# Interface mutations in a minibinder against an RsbRD N-terminal domain protein

The binder covers a surface formed by short stretches of helix and their adjoining loops on a bacterial target, an RsbT co-antagonist protein RsbRD N-terminal domain-containing protein. This surface mixes aromatic and aliphatic side chains with polar and charged ones. The binder is a helical miniprotein of 72 residues. All structures here are predictions, and every binding outcome is computed from them rather than measured.

Target sequence: MSLTQSLAAKKQEILKSWFQTTVDSYPADTARFLKGQKDPFANPVGKATYQSLDALLDALATGAGRDAMASALDPILRIRAVQTFTPSMATSFVFSLKQIIRKHLPGRGSDADLDMGGLDRQIDEMAMAAFDIYVACREKIYELKATESRNQFFGSLKRAGLIVEAEADGPGF

Starting binder sequence: GLSKEQKKKIKSQLKAAKAYKKLAKKKGLKKEAKQLKEIEDELKDMLEKDLDDIFNEVYQELIYTVAIVISQ

Predicted structure:
Amino acid sequence: MSLTQSLAAKKQEILKSWFQTTVDSYPADTARFLKGQKDPFANPVGKATYQSLDALLDALATGAGRDAMASALDPILRIRAVQTFTPSMATSFVFSLKQIIRKHLPGRGSDADLDMGGLDRQIDEMAMAAFDIYVACREKIYELKATESRNQFFGSLKRAGLIVEAEADGPGF
Amino acid sequence: GLSKEQKKKIKSQLKAAKAYKKLAKKKGLKKEAKQLKEIEDELKDMLEKDLDDIFNEVYQELIYTVAIVISQ
């Protein structure tokens, strides 16, 4: 059985375990809610997290490139960037995948031809992509926070349609 | 206008906005509680006026505000 076939056969078990491990990085009460609230519109963080992990497993199983992994990572990392994680805690869910897959795939004796080294390299690439995306998100948040006190009033006016961004409505030089 | 599916989603999002607003108040998160009240009002306005042009924008505001509340 190929690595692609093995991952596809165990995808739902891996996804369930990966989701639980990923949300367990939150405080216990929050983790319990994210795991227990099944209405995706009442649990938007849980829904976005689950969808990102689902897409990441598909990308991993098909050998999809960095662009597919980045697209799948973006929603979960944007959420984590606005939360109170350290960078390592925000991205740690990617590293947990190596052990989760090993727990759900058959033992080495029964699947000796699986390319686990190639799988580890793909997960390492996913982790590097996650780092780049997280840093970019945090940089944008830091820029916005640095100007927030000056611009908090203008945010309300923009929502009401009373002003436009100065950089978007510059004079016609 | 809003489809029947979009109205069902907005009603569920409205229930979520109310619940997370209460949680934000319990946690002392005044800015987030105010934002969730604004989101609640936007969702009500969308239902009353059958507006579909800001649906995705309001949903994104809900996601990120909830993300902050649950992380505190």
């Amino acid at each position: 059985m190929s690595l692609t076939q093995s991952l596809a056969a165990k995808k739902q078990e891996i996804l369930k375990s990966w989701f639980q491990t990923t949300v367990d990085s939150y405080p216990a009460d929050t983790a319990r809610f994210l795991k227990g609230q099944k209405d995706p519109f009442a649990n938007p963080v849980g829904k976005a997290t689950y969808q990102s992990l689902d897409a990441l497993l598909d990308a991993l199983a098909t050998g999809a490139g960095r662009d597919a992994m980045a697209s799948a990572l973006d929603p979960i990392l944007r959420i984590r960037a606005v939360q109170t994680f350290t960078p390592s805690m925000a991205t740690s869910f990617v590293f947990s995948l190596k052990q989760i897959i090993r727990k759900h795939l058959p033992g080495r004796g029964s699947d000796a031809d699986l390319d686990m080294g190639g799988l580890d390299r793909q997960i390492d690439e996913m982790a590097m992509a996650a780092f780049d995306i997280y840093v970019a998100c945090r940089e944008k948040i830091y820029e916005l926070k640095a100007t927030e006190s000056r611009n908090q009033f203008f945010g309300s006016l923009k929502r009401a349609g009373l002003i436009v961004e100065a950089e978007a409505d510059g004079p016609g030089f | 206008g809003l489809s029947k599916e979009q109205k069902k989603k907005i009603k569920s999002q409205l229930k979520a906005a109310k619940a997370y607003k209460k949680l934000a108040k319990k946690k002392g998160l005044k800015k987030e509680a105010k934002q969730l009240k604004e989101i609640e009002d936007e969702l009500k306005d969308m239902l009353e006026k059958d507006l579909d042009d800001i649906f995705n924008e309001v949903y994104q505001e809900l996601i990120y505000t909830v993300a902050i509340v649950i992380s505190q």

Initially, binder helix 1 lies against target F33, D39, F41 and A42. Binder helix 3 covers target P44, V45, I79 and V82, along with T30, L34, R78 and Q83. All mutations are in the binder. Each mutant is built on and compared with the reference, the best design so far, beginning with the starting sequence.

## K9E

Binder K9, in helix 1, rests against target F41, and K9E reverses its charge. For this mutant, predicted binding probably persists unchanged, and the reference stays. E9 also lies against F41, which suggests that in this pose the contact relies on the hydrocarbon stem that lysine and glutamate share.

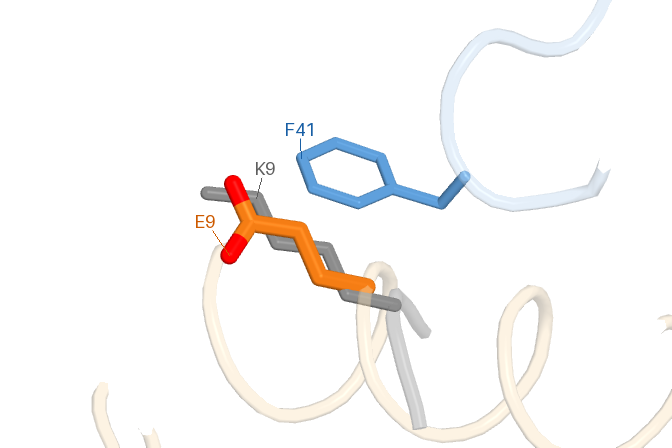
K9E beside target F41, with the old side chain in gray, the new one in orange and target residues in blue. Here and below, any dashes link polar atoms that lie close in one sampled model; the description keeps to bonds found in a majority of the models.

## A16E/E38N/I63M

Binder A16 in helix 1 touches target A42, E38 in helix 2 has no stable contact, and I63 in helix 3 meets target I79. Together, the three mutations are predicted to disfavor binding and are dropped. The mutant has no reliable pose. Glutamate may be too large and polar for the alanine site, or flexible methionine may fit less well than isoleucine, but the effects cannot be separated.

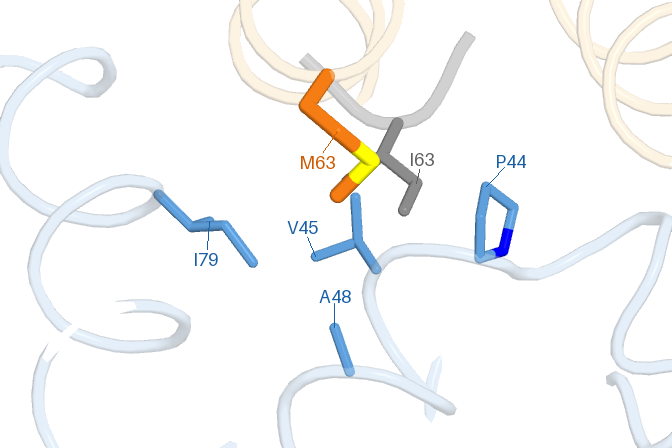
I63M with target P44, V45, A48 and I79.

## Q60E

Q60E places a negative charge in helix 3, where binder Q60 has no lasting contact with the target. Per the model, it probably does not alter affinity, and it is not retained. E60 forms a salt bridge with target R78, and binder Y64 gains a hydrogen bond to the same arginine. The cost of taking these groups out of water may offset their attraction.

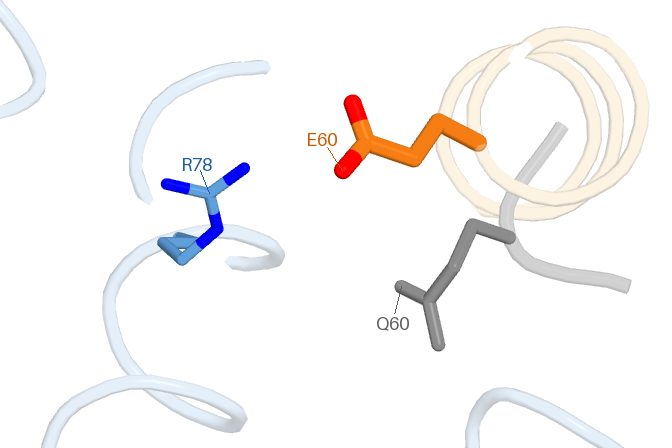
Q60E near target R78.

## E61M

E61M replaces an acidic residue of helix 3 that does not engage the target with a hydrophobic one. After this mutation, the binder is expected to show parity in affinity with the reference, which stands. M61 finds no steady partner either, so the added hydrophobic surface apparently goes unused.

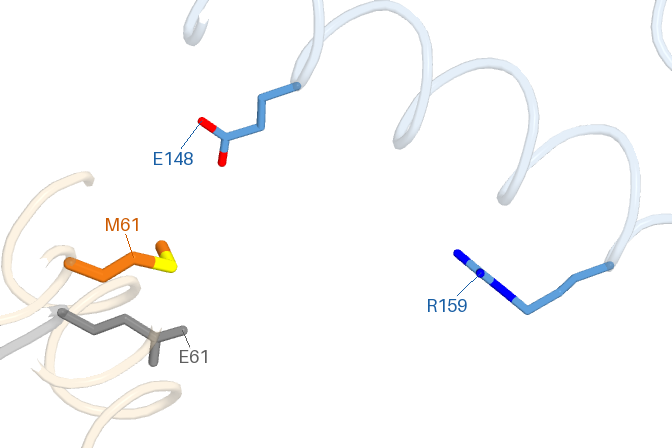
E61M with target E148 and R159.

## Q35E

Binder Q35 sits in helix 2 without a regular target contact, and Q35E adds charge with little change in shape. The mutant is predicted to hold the target about as firmly as the reference and is set aside. E35 likewise stays out of the interface, the likely reason that its charge matters little.

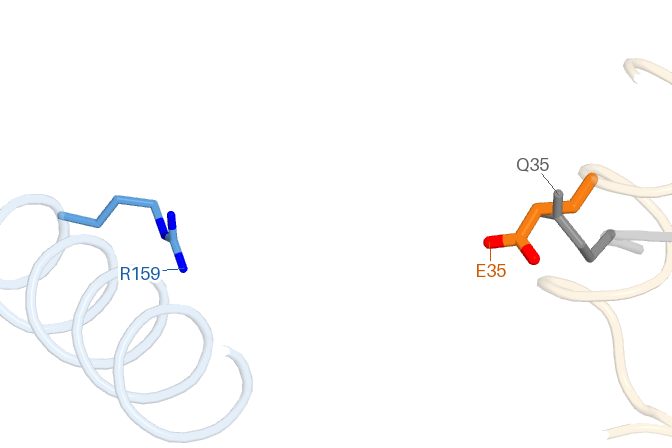
Q35E with target R159.

## K9P/K31L/I70Y

Binder K9 touches target F41, while K31 in helix 2 has no stable contact. Binder I70, near the end of helix 3, packs against target T30, L34 and V45 and makes a backbone hydrogen bond to T30. The triple mutant comes out behind the reference in the prediction and is discarded. It cannot be placed on the target with confidence. Proline could disrupt helix 1, and tyrosine could crowd the site that isoleucine fills, but neither is tested alone.

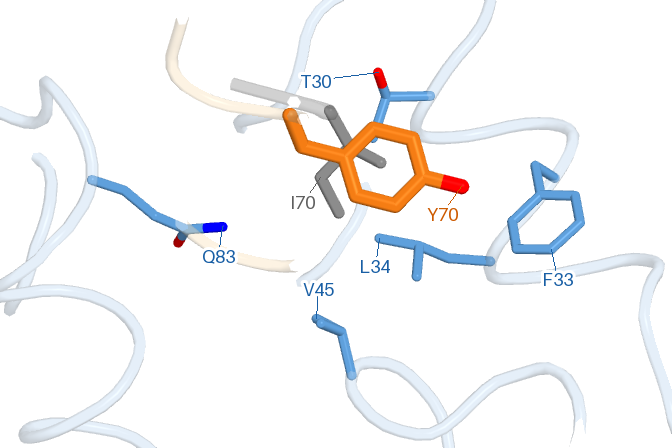
I70Y with target T30, F33, L34, V45 and Q83.

## E61T

E61T puts a small polar residue in place of binder E61, which has no steady partner on the target. For this mutant, modelled binding remains about the same, and so does the reference. T61 makes no lasting contact. Glutamate, methionine and threonine behave alike here, suggesting that this position contributes little to recognition.

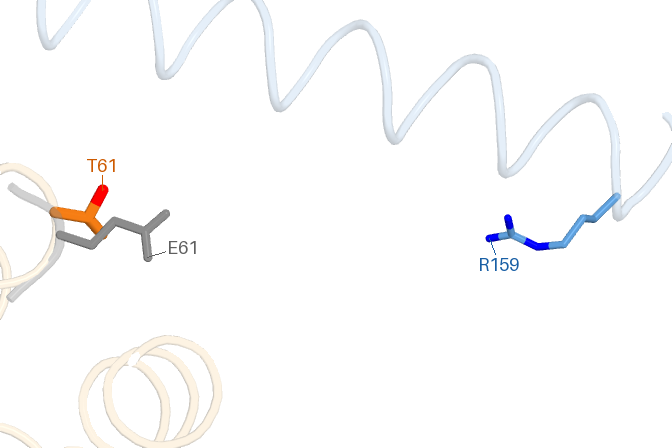
E61T with target R159.

## S71D

Binder S71, at the end of helix 3, rests against target Q83. S71D is predicted to favor binding, and the mutant becomes the reference. The pose shifts, and D71 touches both Q83 and T84 of the target, forming hydrogen bonds to the backbone and side chain of T84. A carboxylate reaches farther than the serine hydroxyl and can accept bonds from both an amide and a hydroxyl, which probably anchors the helix end to this loop.

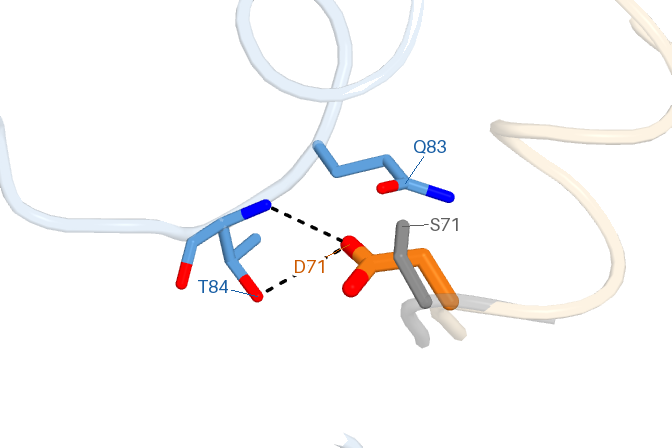
S71D with target Q83 and T84.

## K9E

K9E is now made in the reference carrying S71D, where binder K9 still lies against target F41. Per the model, affinity is probably unaltered, and the mutation is not kept. The pose moves, and E9 exchanges the F41 contact for a salt bridge with target K47. The new ion pair may merely compensate for the lost packing.

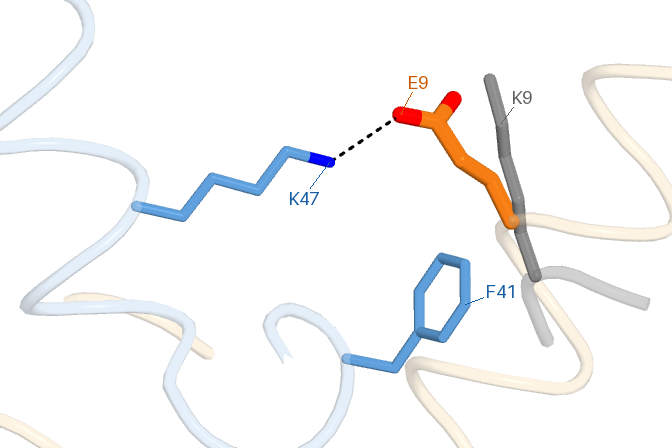
K9E with target F41 and K47.

## A67G

Binder A67, in helix 3, packs against target Q83 and makes a backbone hydrogen bond to it. After A67G, the binder shows a large predicted loss in affinity, and alanine is kept. No dependable pose emerges. Glycine removes the methyl group and makes the helix more flexible, so both packing and the positioning of the backbone bond plausibly suffer.

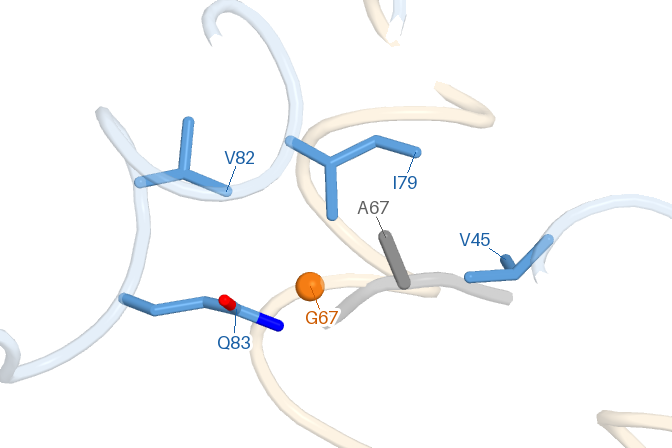
A67G with target V45, I79, V82 and Q83.

## Q60E/L62H/I63L

These mutations all fall in helix 3, where binder Q60 and L62 have no steady target contact and I63 touches target I79. They yield a binder predicted to grip the target much more firmly, and all three pass into the new reference.

In a shifted pose, binder H62 forms a hydrogen bond to the backbone of target F41, and L63 spreads across target P44, V45 and I79. E60 has no stable contact this time. Elsewhere, binder Y59 gains a hydrogen bond to the target P40 backbone, binder A16 meets target F41, and binder Y20 moves from target F33 to A42. Histidine offers a polar group that leucine lacks, and the different branching of L63 may suit the hydrophobic patch better. These two are the likelier contributors, although neither is isolated.

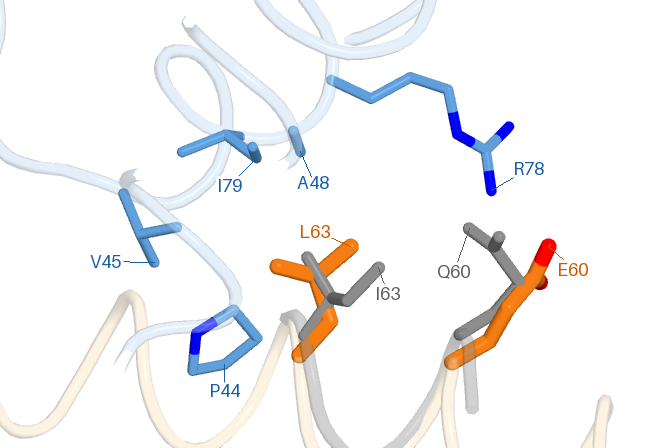
I63L and Q60E with target P44, V45, A48, R78 and I79.

## K9E

K9E is made in the reference that now includes Q60E/L62H/I63L, with binder K9 again against target F41. In the prediction, the mutant falls far behind the reference, and lysine stays. It has no trustworthy pose, so contacts cannot explain why a mutation tolerated twice is costly here. One possibility is that the shifted interface leaves glutamate unfavorably placed relative to the acidic target D39.

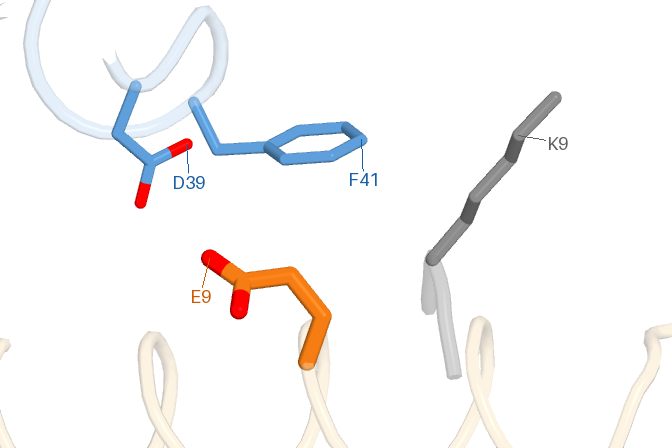
K9E overlaid on the reference pose, with target D39 and F41.

## Y59F

Binder Y59, in helix 3, packs against target F41 and P44 and forms a hydrogen bond to the target P40 backbone. Y59F removes only its hydroxyl. Predicted binding deteriorates sharply, and the mutation is rejected.

F59 keeps the F41 contact but loses those with P40 and P44. Binder K9, S12 and A16 also leave target F41, with A16 moving to target A42, while binder L43 and H62 pack against F41 instead. The hydroxyl therefore appears to hold the target loop in register with helix 1.

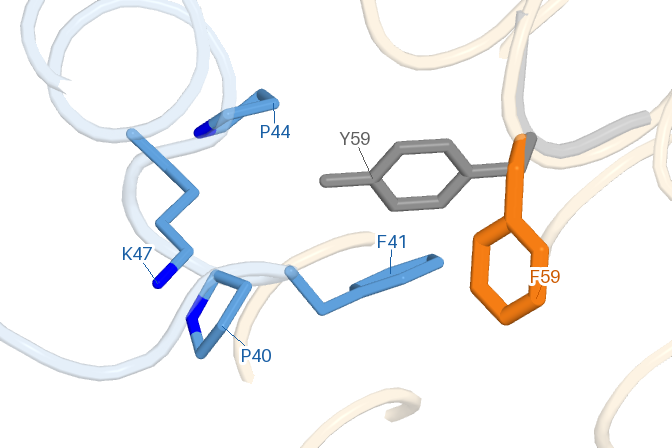
Y59F with target P40, F41, P44 and K47.

## Q13F

Binder Q13, in helix 1, lies against target F41, and Q13F replaces its amide with an aromatic ring. The mutation is predicted to favor binding and enters the reference. F13 has the same partner, so the gain probably reflects a better match, with a broad nonpolar ring against the target phenylalanine.

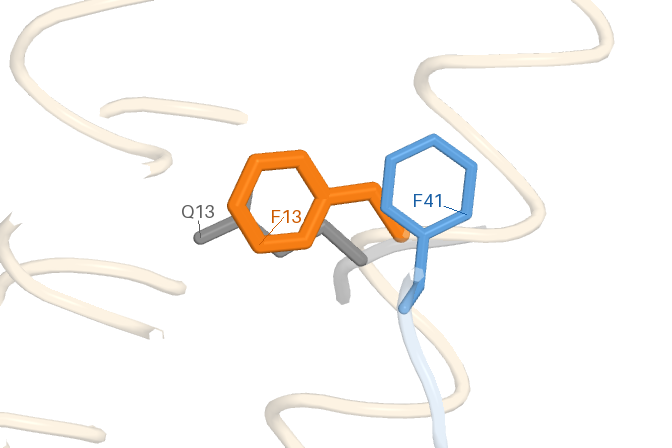
Q13F beside target F41.

## F13L/K21R/E38K

Binder F13 packs against target F41, whereas K21 in helix 1 and E38 in helix 2 have no regular target contacts. Per the model, the combination probably lowers affinity substantially, and it is not adopted. No pose is assigned with confidence. Loss of the aromatic ring is a plausible cause, but glutamine also lacks one and supports a pose. The other mutations, particularly the charge reversal E38K, may share responsibility.

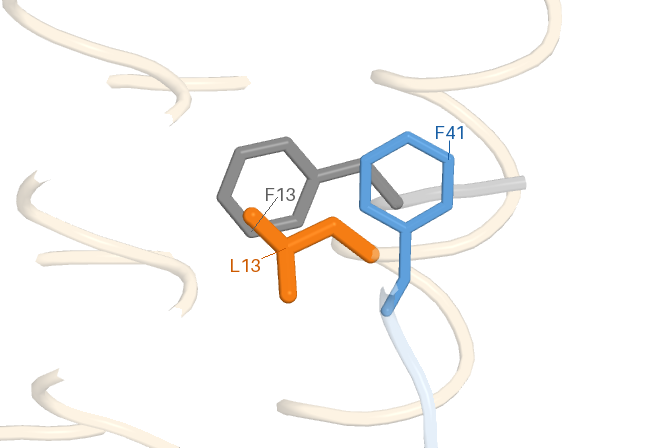
F13L overlaid on the reference pose, with target F41.

## The final design and what the target favors

The best design carries Q13F/Q60E/L62H/I63L/S71D. It is predicted to bind far better than the starting design, with a confidently modelled interface.

Final binder sequence: GLSKEQKKKIKSFLKAAKAYKKLAKKKGLKKEAKQLKEIEDELKDMLEKDLDDIFNEVYEEHLYTVAIVIDQ

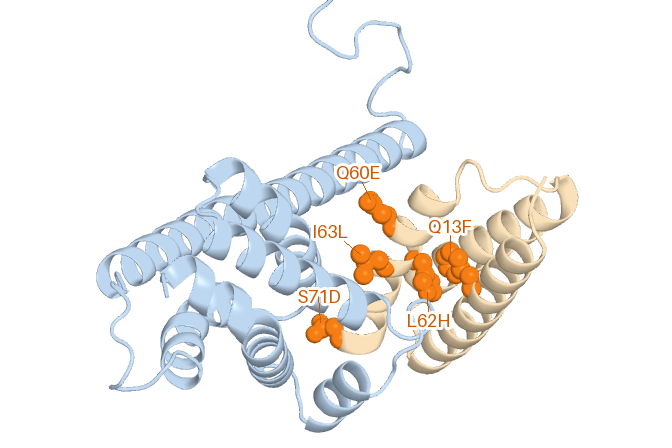
The final complex, with the target in pale blue, the binder in pale orange and side chains that differ from the start as orange spheres.

The predictions favor a binder that surrounds target F41 with nonpolar surface, here from binder K9, S12, F13, A16, F55 and Y59, with an aromatic ring preferred to glutamine at position 13. They also favor hydrogen bonds to the backbone around it, from binder Y59 to P40, H62 to F41 and Y20 to A42. Of these, only the Y59 hydroxyl is tested alone.

Along helix 3, the favored design sets leucine at position 63 against target P44, V45, A48 and I79. Binder V66, I70, Y64 and I68 extend this packing over target P44, V45, I79 and V82. Alanine at position 67 and aspartate at position 71 secure the helix against target Q83 and T84.

The predictions argue against glycine at position 67, phenylalanine at position 59 and, in the later pose, glutamate at position 9. Changes at binder positions 35 and 61 offer no computed benefit, nor do the salt bridges to target R78 and K47. Close packing and well-placed hydrogen bonds appear to suit this surface better than added ion pairs.